# Tuning a nanobody against a NifU N-terminal domain protein

The target is the NIF system FeS cluster assembly NifU N-terminal domain-containing protein from *Thiopseudomonas alkaliphila*.

Target sequence: MGHAMPTPTTINALQLTKHYAAQVRRDKTLTLEPPNSLLRTELQVPDVPGTQLTLEAHIVKGKLQALGYRIRSCSLGQAALGILLQYHQGLTLAQLTQAQQQLTDVLAGTLTDVSQLIWPELALFADAVTLTERHPVALLPFNGLIQLFTQAQTQELSANPSLT

Starting nanobody, numbered sequentially along the chain: QVQLQESGGGLVQAGGSLRLSCAASAAIFRRYPMGWYRQAPGKERAAAAAALLNGDTLAADSVKGRFTISRDNAKNTVYLQMNSLKPEDTAVYYCAALRLSSRYREYWGQGTQVTVSS

In silico complex, binder last:
Amino acid sequence: MGHAMPTPTTINALQLTKHYAAQVRRDKTLTLEPPNSLLRTELQVPDVPGTQLTLEAHIVKGKLQALGYRIRSCSLGQAALGILLQYHQGLTLAQLTQAQQQLTDVLAGTLTDVSQLIWPELALFADAVTLTERHPVALLPFNGLIQLFTQAQTQELSANPSLT
Amino acid sequence: QVQLQESGGGLVQAGGSLRLSCAASAAIFRRYPMGWYRQAPGKERAAAAAALLNGDTLAADSVKGRFTISRDNAKNTVYLQMNSLKPEDTAVYYCAALRLSSRYREYWGQGTQVTVSS
């Protein structure tokens, strides 16, 4: 088991993907006191057995404050979560939704202008256009966190009727 | 138009140090990881070091501990500090905006010669 980088002629998308995937190989569990309740979701990809994601989030006034995770997936899912983690502090649902849509478009091969990406690292997934069975794995962390933002909105509206 | 410009190459004795600089256009610098590649005589161009957008760095094993890459975001400049230079470090050194995907354009500087004499 060697840890030395092969003698590459370039630093390429595979090496960058591995770098971001490594950021999330160790699980991270959040501990928060009620009533700042920890939001949690568990997701799978039905057509990719063995892929599992648990996300935990602390969201305050529409901004993500902390993110916990446990992921079992191929490197694309791990790298997607690693990139999301890099941008997680203060993240809003609007920003997350934009990033998720842009990742979807990169994977579909329809967004080809890197300058349009809210997060330039999403361009790494352009090399996965032909791996269509893996696209849901790359999107899983984004879709999971969107679920948590939706839960946070629902809880906020129930606790604060005047916001309607 | 010139988008990446290297400077700082030259002749240095073994054991010495050099600092390479690469000034980049803001459009490239803000959106690409930056890297240094080198091409020794008779060899293929190979990666030496990279500085990612989040500040993390990567280095080839052959230069680990001797070369340090850094970014100055205010000046849109990436540096390669080369210490403990050896004759085998003799090469043309190229600044590059790292290709995030094979589907996107990469950008290269013109190169700067580093010669390490014994």

Every structure and binding change here is a computational prediction, not an experimental observation.

## CDR3 and its neighbouring loops

What happens to predicted affinity when R31G and Y104H enter the binder together? It falls. In the starting design, Arg31 of CDR1 hydrogen-bonds to the backbone of the target's Val114 and Leu117, while Tyr104 of CDR3 lies against Thr112, Val114, Ala123 and Ala126. Glycine has no side chain to offer, and histidine is smaller and more polar than tyrosine. The variant cannot be placed reliably on the target, so its contacts are unknown and either swap could be responsible.

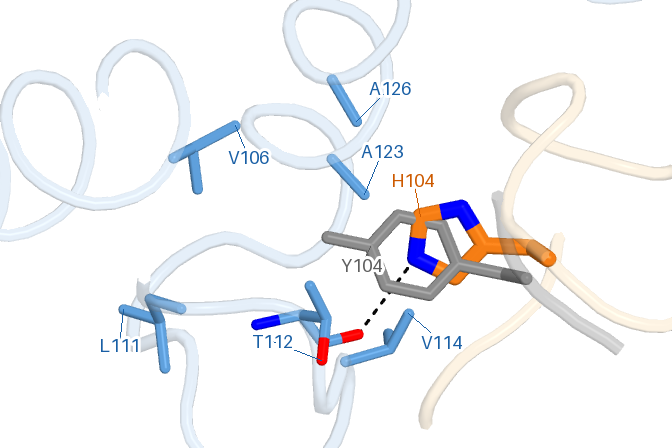
Y104H beside the target's Thr112, Val114, Ala123 and Ala126, with the old side chain gray, the new one orange and target residues blue. In every panel, a dashed line is a polar contact in that particular model; the description keeps to bonds found in a majority of the models.

Does pairing L98R with S101F in CDR3 raise modelled binding? It doesn't; it lowers it sharply. The binder's Leu98 rests against the target's Ile11, and Ser101 hydrogen-bonds to Asp127. Arginine brings a charge to a greasy contact, while phenylalanine replaces a small hydroxyl with a bulky ring. Either could be costly, but no trustworthy arrangement of the complex emerges to tell us.

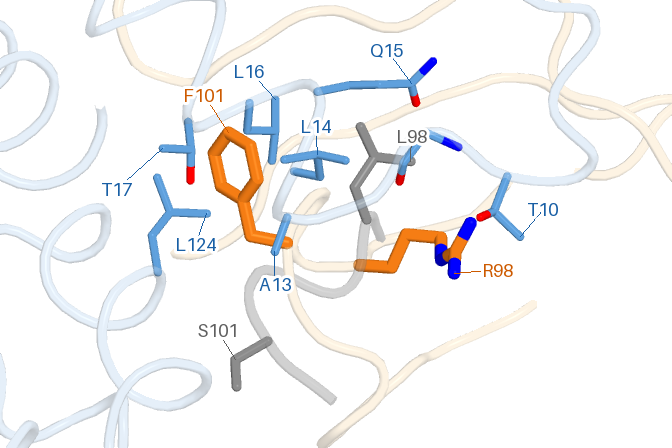
L98R and S101F, laid onto the earlier design's pose, near the target's Ile11, Ala13, Leu16 and Leu124.

Is it true that S101M with Y104L would leave predicted binding unaffected? No, it would drop steeply. Methionine cannot reproduce serine's bond to the target's Asp127, and leucine puts a branched chain where the flat ring lay over Val114 and Ala123. The position of the binder is again uncertain. Both steep losses enlarge residue 101, which might indicate limited room, although each involves another swap.

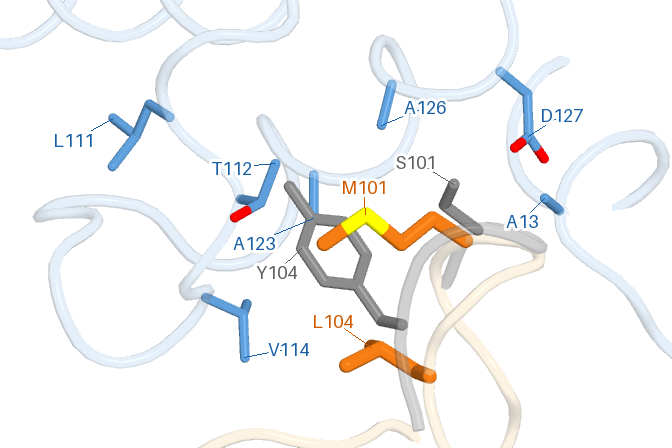
S101M and Y104L near the target's Val114, Ala123, Ala126 and Asp127.

How does computed affinity respond to D56Q with S102N? It falls. Asp56 in CDR2 sits against the target's His19 and hydrogen-bonds to it, while Ser102 in CDR3 bonds to Asp127 through both backbone and side chain. The replacements are polar but longer, and glutamine lacks aspartate's charge. These bonds may depend on exact reach, though without a dependable structure that is a guess. The starting design is still the running best.

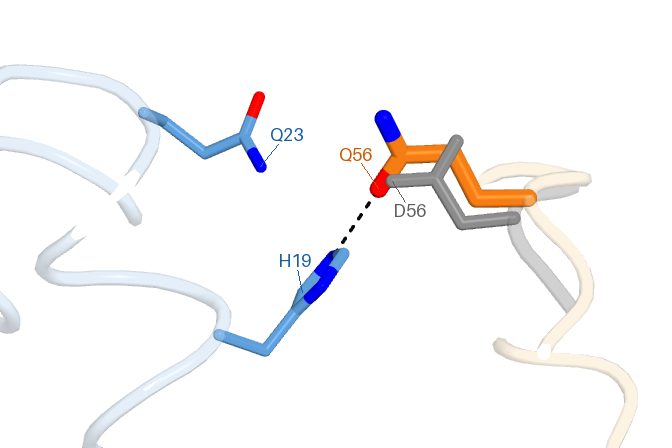
D56Q beside the target's His19 and Gln23.

## CDR1 and position 103

Can R31F alone raise predicted binding? It can't; it lowers it. Phenylalanine lies against the target's Val114 and Ser115 but gives up arginine's backbone hydrogen bonds. Elsewhere in the binder, Tyr32 gains contact with Val114 and Tyr104 bonds to the Leu111 backbone, while Tyr37 loses touch with Thr10. The rigid ring may fit this edge less comfortably than a flexible chain.

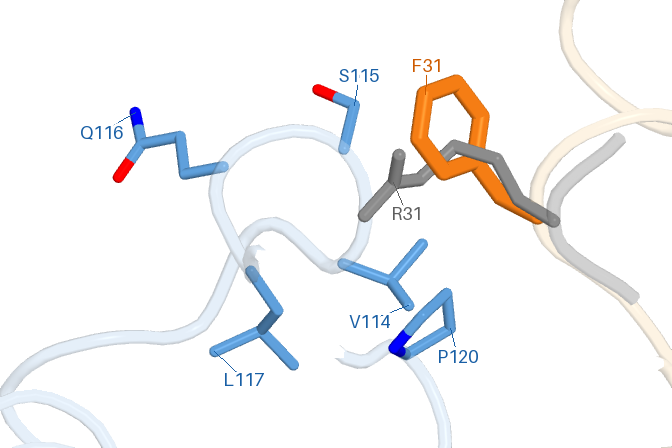
R31F beside the target's Val114, Ser115, Leu117 and Pro120.

Would A59L with R103I leave modelled binding unchanged? No, it would rise. In CDR3, Arg103 lies along the target's Ala126 and Val129, whereas isoleucine settles against Ala126 and Thr112, whose methyl groups suit a compact nonpolar neighbour. Position 59 in CDR2 makes no lasting contact as either alanine or leucine. The gain comes even though Ser101 loses its bond to Asp127 and Tyr37 its contact with Thr10. The contacts point toward Ile103, but the swaps are not separated, and both enter the new running best.

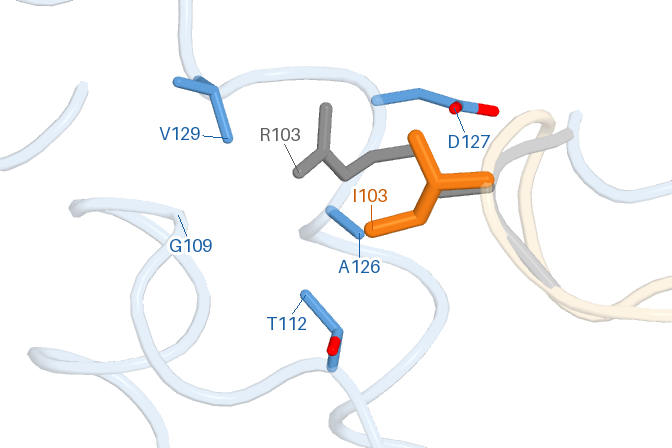
R103I among the target's Thr112, Ala126, Asp127 and Val129.

What happens to expected affinity when R31F is combined with the reversal I103R? It falls. Phe31 keeps contact with the target's Val114, Ser115 and Pro120 but loses the backbone bonds. Arg103 leaves Thr112, returns to Val129 and bonds to the Ala126 backbone, and Ser101 regains Asp127. Those added hydrogen bonds do not rescue the variant. Since R31F is already unfavorable alone, we cannot tell what the reversal costs.

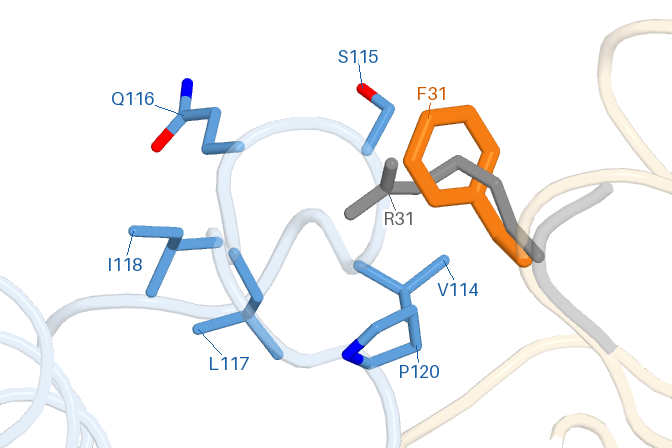
R31F near the target's Val114, Ser115, Leu117 and Pro120.

## Polar side chains across the three loops

Does N54K in CDR2 raise predicted binding? It does. Asn54 touches and hydrogen-bonds to the target's Gln86. Lysine gives up that bond but stretches across both Gln86 and Tyr87, and the binder's Leu100 gains contact with Pro120. Lysine's long hydrocarbon stem plausibly covers this surface better, and its charge may suit the nearby Glu121, although no salt bridge is predicted. This variant becomes the running best.

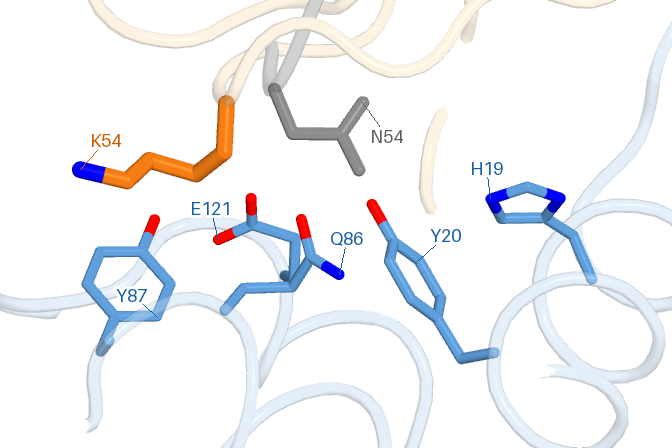
N54K beside the target's Gln86, Tyr87 and Glu121.

Is it true that S101G would leave computed binding unaffected? Yes, essentially unaffected. By now the binder's Ser101 only grazes the target's Ala123, Ala126 and Asp127, so there is little to lose, and glycine's contacts are similarly faint. Leu100 gains a backbone-to-backbone hydrogen bond with Leu124, and Ile103 reaches Ala123, but these bring no clear benefit. The running best keeps its serine.

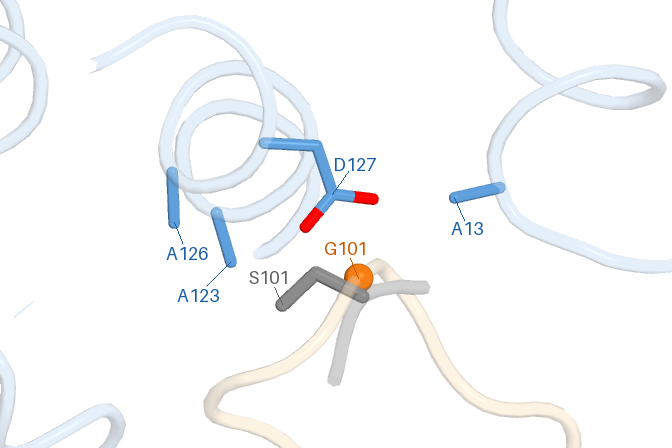
S101G near the target's Ala13, Ala123, Ala126 and Asp127.

What does R31I do to predicted affinity? Affinity holds steady. Isoleucine loses arginine's bonds to the backbone of the target's Val114, Ser115 and Leu117, yet nestles against Val114, Ser115 and Pro120. Apparently well-fitted nonpolar contact can stand in for those bonds. Their loss alone is therefore unlikely to explain R31F, where ring shape or the different surrounding sequence may matter. Arg31 stays.

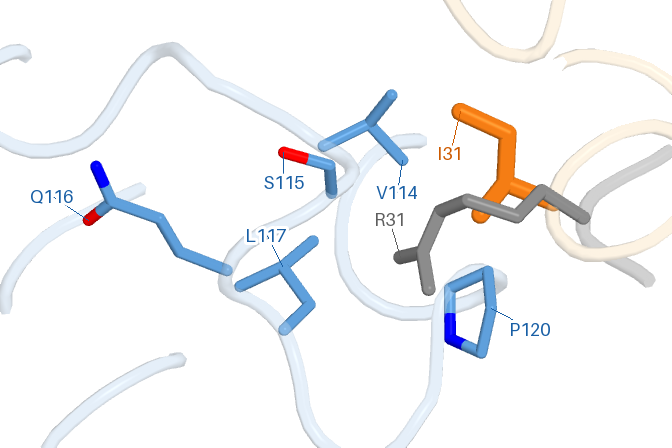
R31I beside the target's Val114, Ser115, Leu117 and Pro120.

Do K54R and R99K together raise modelled binding? They don't; binding is flat. Arg54 covers the target's Gln86 and Tyr87 just as lysine does. In CDR3, residue 99 merely brushes Ala13 and Leu16 in either form, with lysine also skimming Asn12. Each swap preserves a long, positive side chain, which probably explains the indifference. Neither is carried forward.

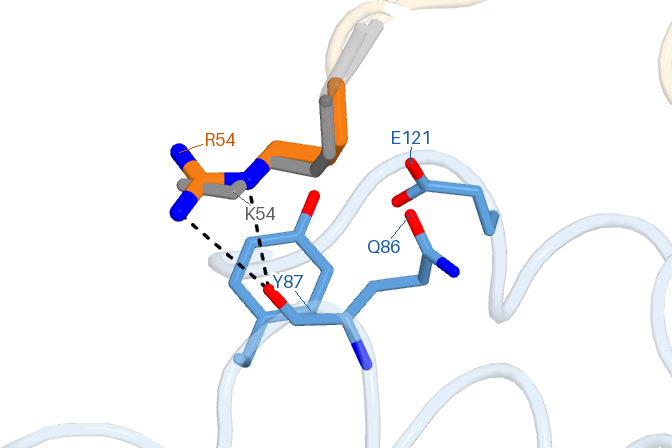
K54R beside the target's Gln86, Tyr87 and Glu121.

## CDR3 and CDR2 against the target's helices

Would S101G with Y104S leave predicted binding where it is? No, it would rise. Tyr104 lies against the target's Val114 and Ala123, whereas serine hardly reaches Val114, and Gly101 makes only glancing contacts. As with S101G alone, the binder's Leu100 bonds to the Leu124 backbone and Ile103 meets Ala123. This time Leu52 also reaches Tyr20.

Because S101G alone is neutral, Y104S seems to make the difference, at least alongside glycine. Removing the ring may let the binder seat more closely, even though residue 104 itself touches less. Both swaps join the running best.

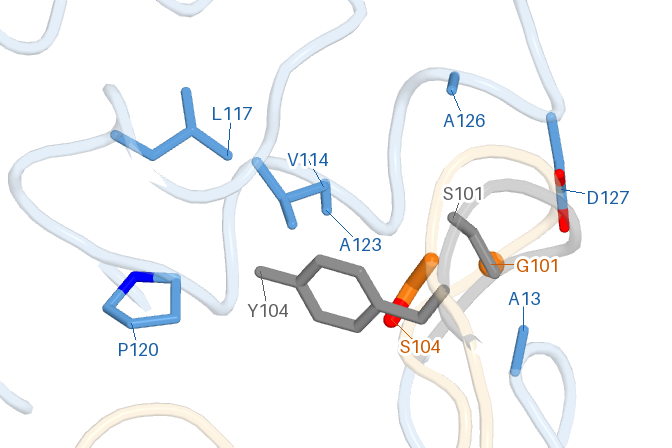
Y104S and S101G near the target's Val114, Pro120, Ala123 and Asp127.

What happens to computed affinity when L100A is introduced into CDR3? It falls. Leu100 presses against the target's Pro120 and Leu124 and makes the backbone bond to Leu124. Alanine only skims Ala13, Leu16, Ala123 and Leu124, and that bond disappears, as does the contact between the binder's Leu52 and Tyr20. Leucine probably fills a hydrophobic hollow that a lone methyl leaves empty. The swap is set aside.

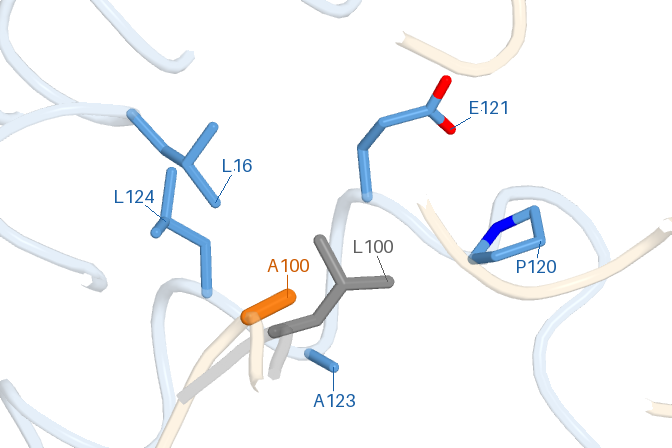
L100A among the target's Leu16, Pro120, Ala123 and Leu124.

Does L100I with S104F raise predicted binding? It doesn't; it lowers it greatly. Ile100 touches the target's Leu16, Pro120, Glu121, Ala123 and Leu124, and Phe104 covers Val114, Pro120 and Ala123. Despite this broader contact, the backbone bond to Leu124 is lost and the binder's Leu52 again leaves Tyr20. Branching next to the backbone, a restored ring, or both may prop the loop out of position. The running best is unchanged.

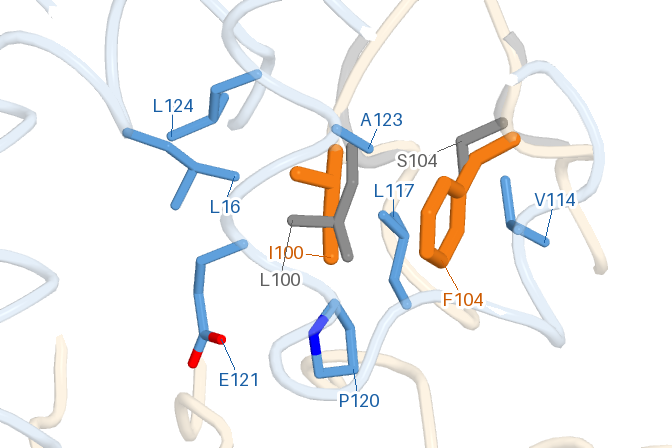
L100I and S104F near the target's Leu16, Val114, Pro120, Ala123 and Leu124.

Is it true that L52N in CDR2 would leave modelled binding unaffected? No, it would drop sharply. Leu52 lies across Leu16, His19 and Tyr20 on a target helix. Asparagine is similar in size, stays against Tyr20 and hydrogen-bonds to His19, but it abandons Leu16. The whole binder shifts: Arg31 loses its bond to Val114 and its contact with Ser115, and Leu53 comes off Pro120. Leucine's nonpolar surface seems to anchor the binder in a way the new bond cannot.

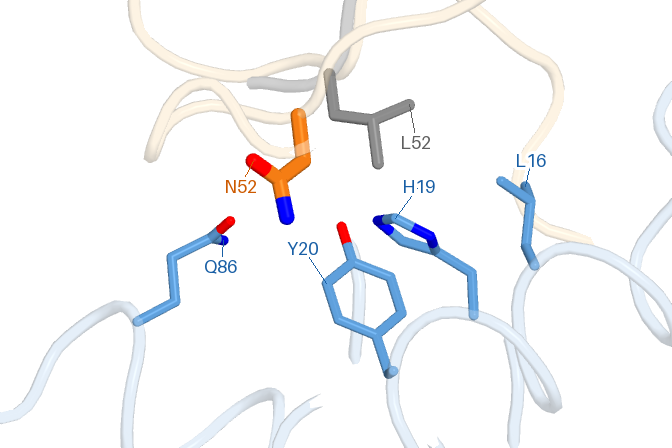
L52N beside the target's Leu16, His19 and Tyr20.

## The assembled interface

The best design overall carries N54K, A59L, S101G, R103I and Y104S. It is predicted to bind far better than the start, with a confidently modelled interface.

Final sequence: QVQLQESGGGLVQAGGSLRLSCAASAAIFRRYPMGWYRQAPGKERAAAAAALLKGDTLLADSVKGRFTISRDNAKNTVYLQMNSLKPEDTAVYYCAALRLGSISREYWGQGTQVTVSS

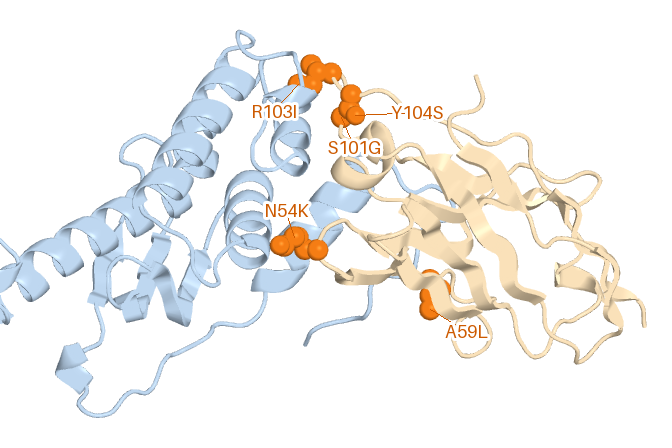
The final complex, with the target pale blue, the binder pale orange and side chains that differ from the start as orange spheres.

## What this target wants from a binder

The predictions favor a hydrophobic center, with the binder's Leu52 on the target's Leu16, His19 and Tyr20, and Leu100 on Pro120 and Leu124. Around it, they favor a long, positive side chain at 54 across Gln86 and Tyr87, and small residues at 101 and 104. Isoleucine at 103 suits the patch formed by Thr112, Val114, Ala123 and Ala126, though it arrives together with Leu59, whose backbone bonds to Thr7 in the final model. Position 31 accepts arginine or isoleucine.

Other contacts persist but are never tested singly. The binder's Asp56 bonds to His19, Ser102 bonds to Asp127, Leu53 meets Pro120, and Tyr37, Ala47, Leu58 and Leu98 gather around Ile11.

The predictions argue against asparagine at 52, alanine at 100 and phenylalanine at 31. Less certainly, since the evidence comes from paired swaps, they disfavor a charge at 98, isoleucine at 100, bulk at 101 or 104, and longer polar residues at 56 and 102. Above all, they favor side chains that let the central leucines sit snugly, even at the price of a hydrogen bond or contact at the rim.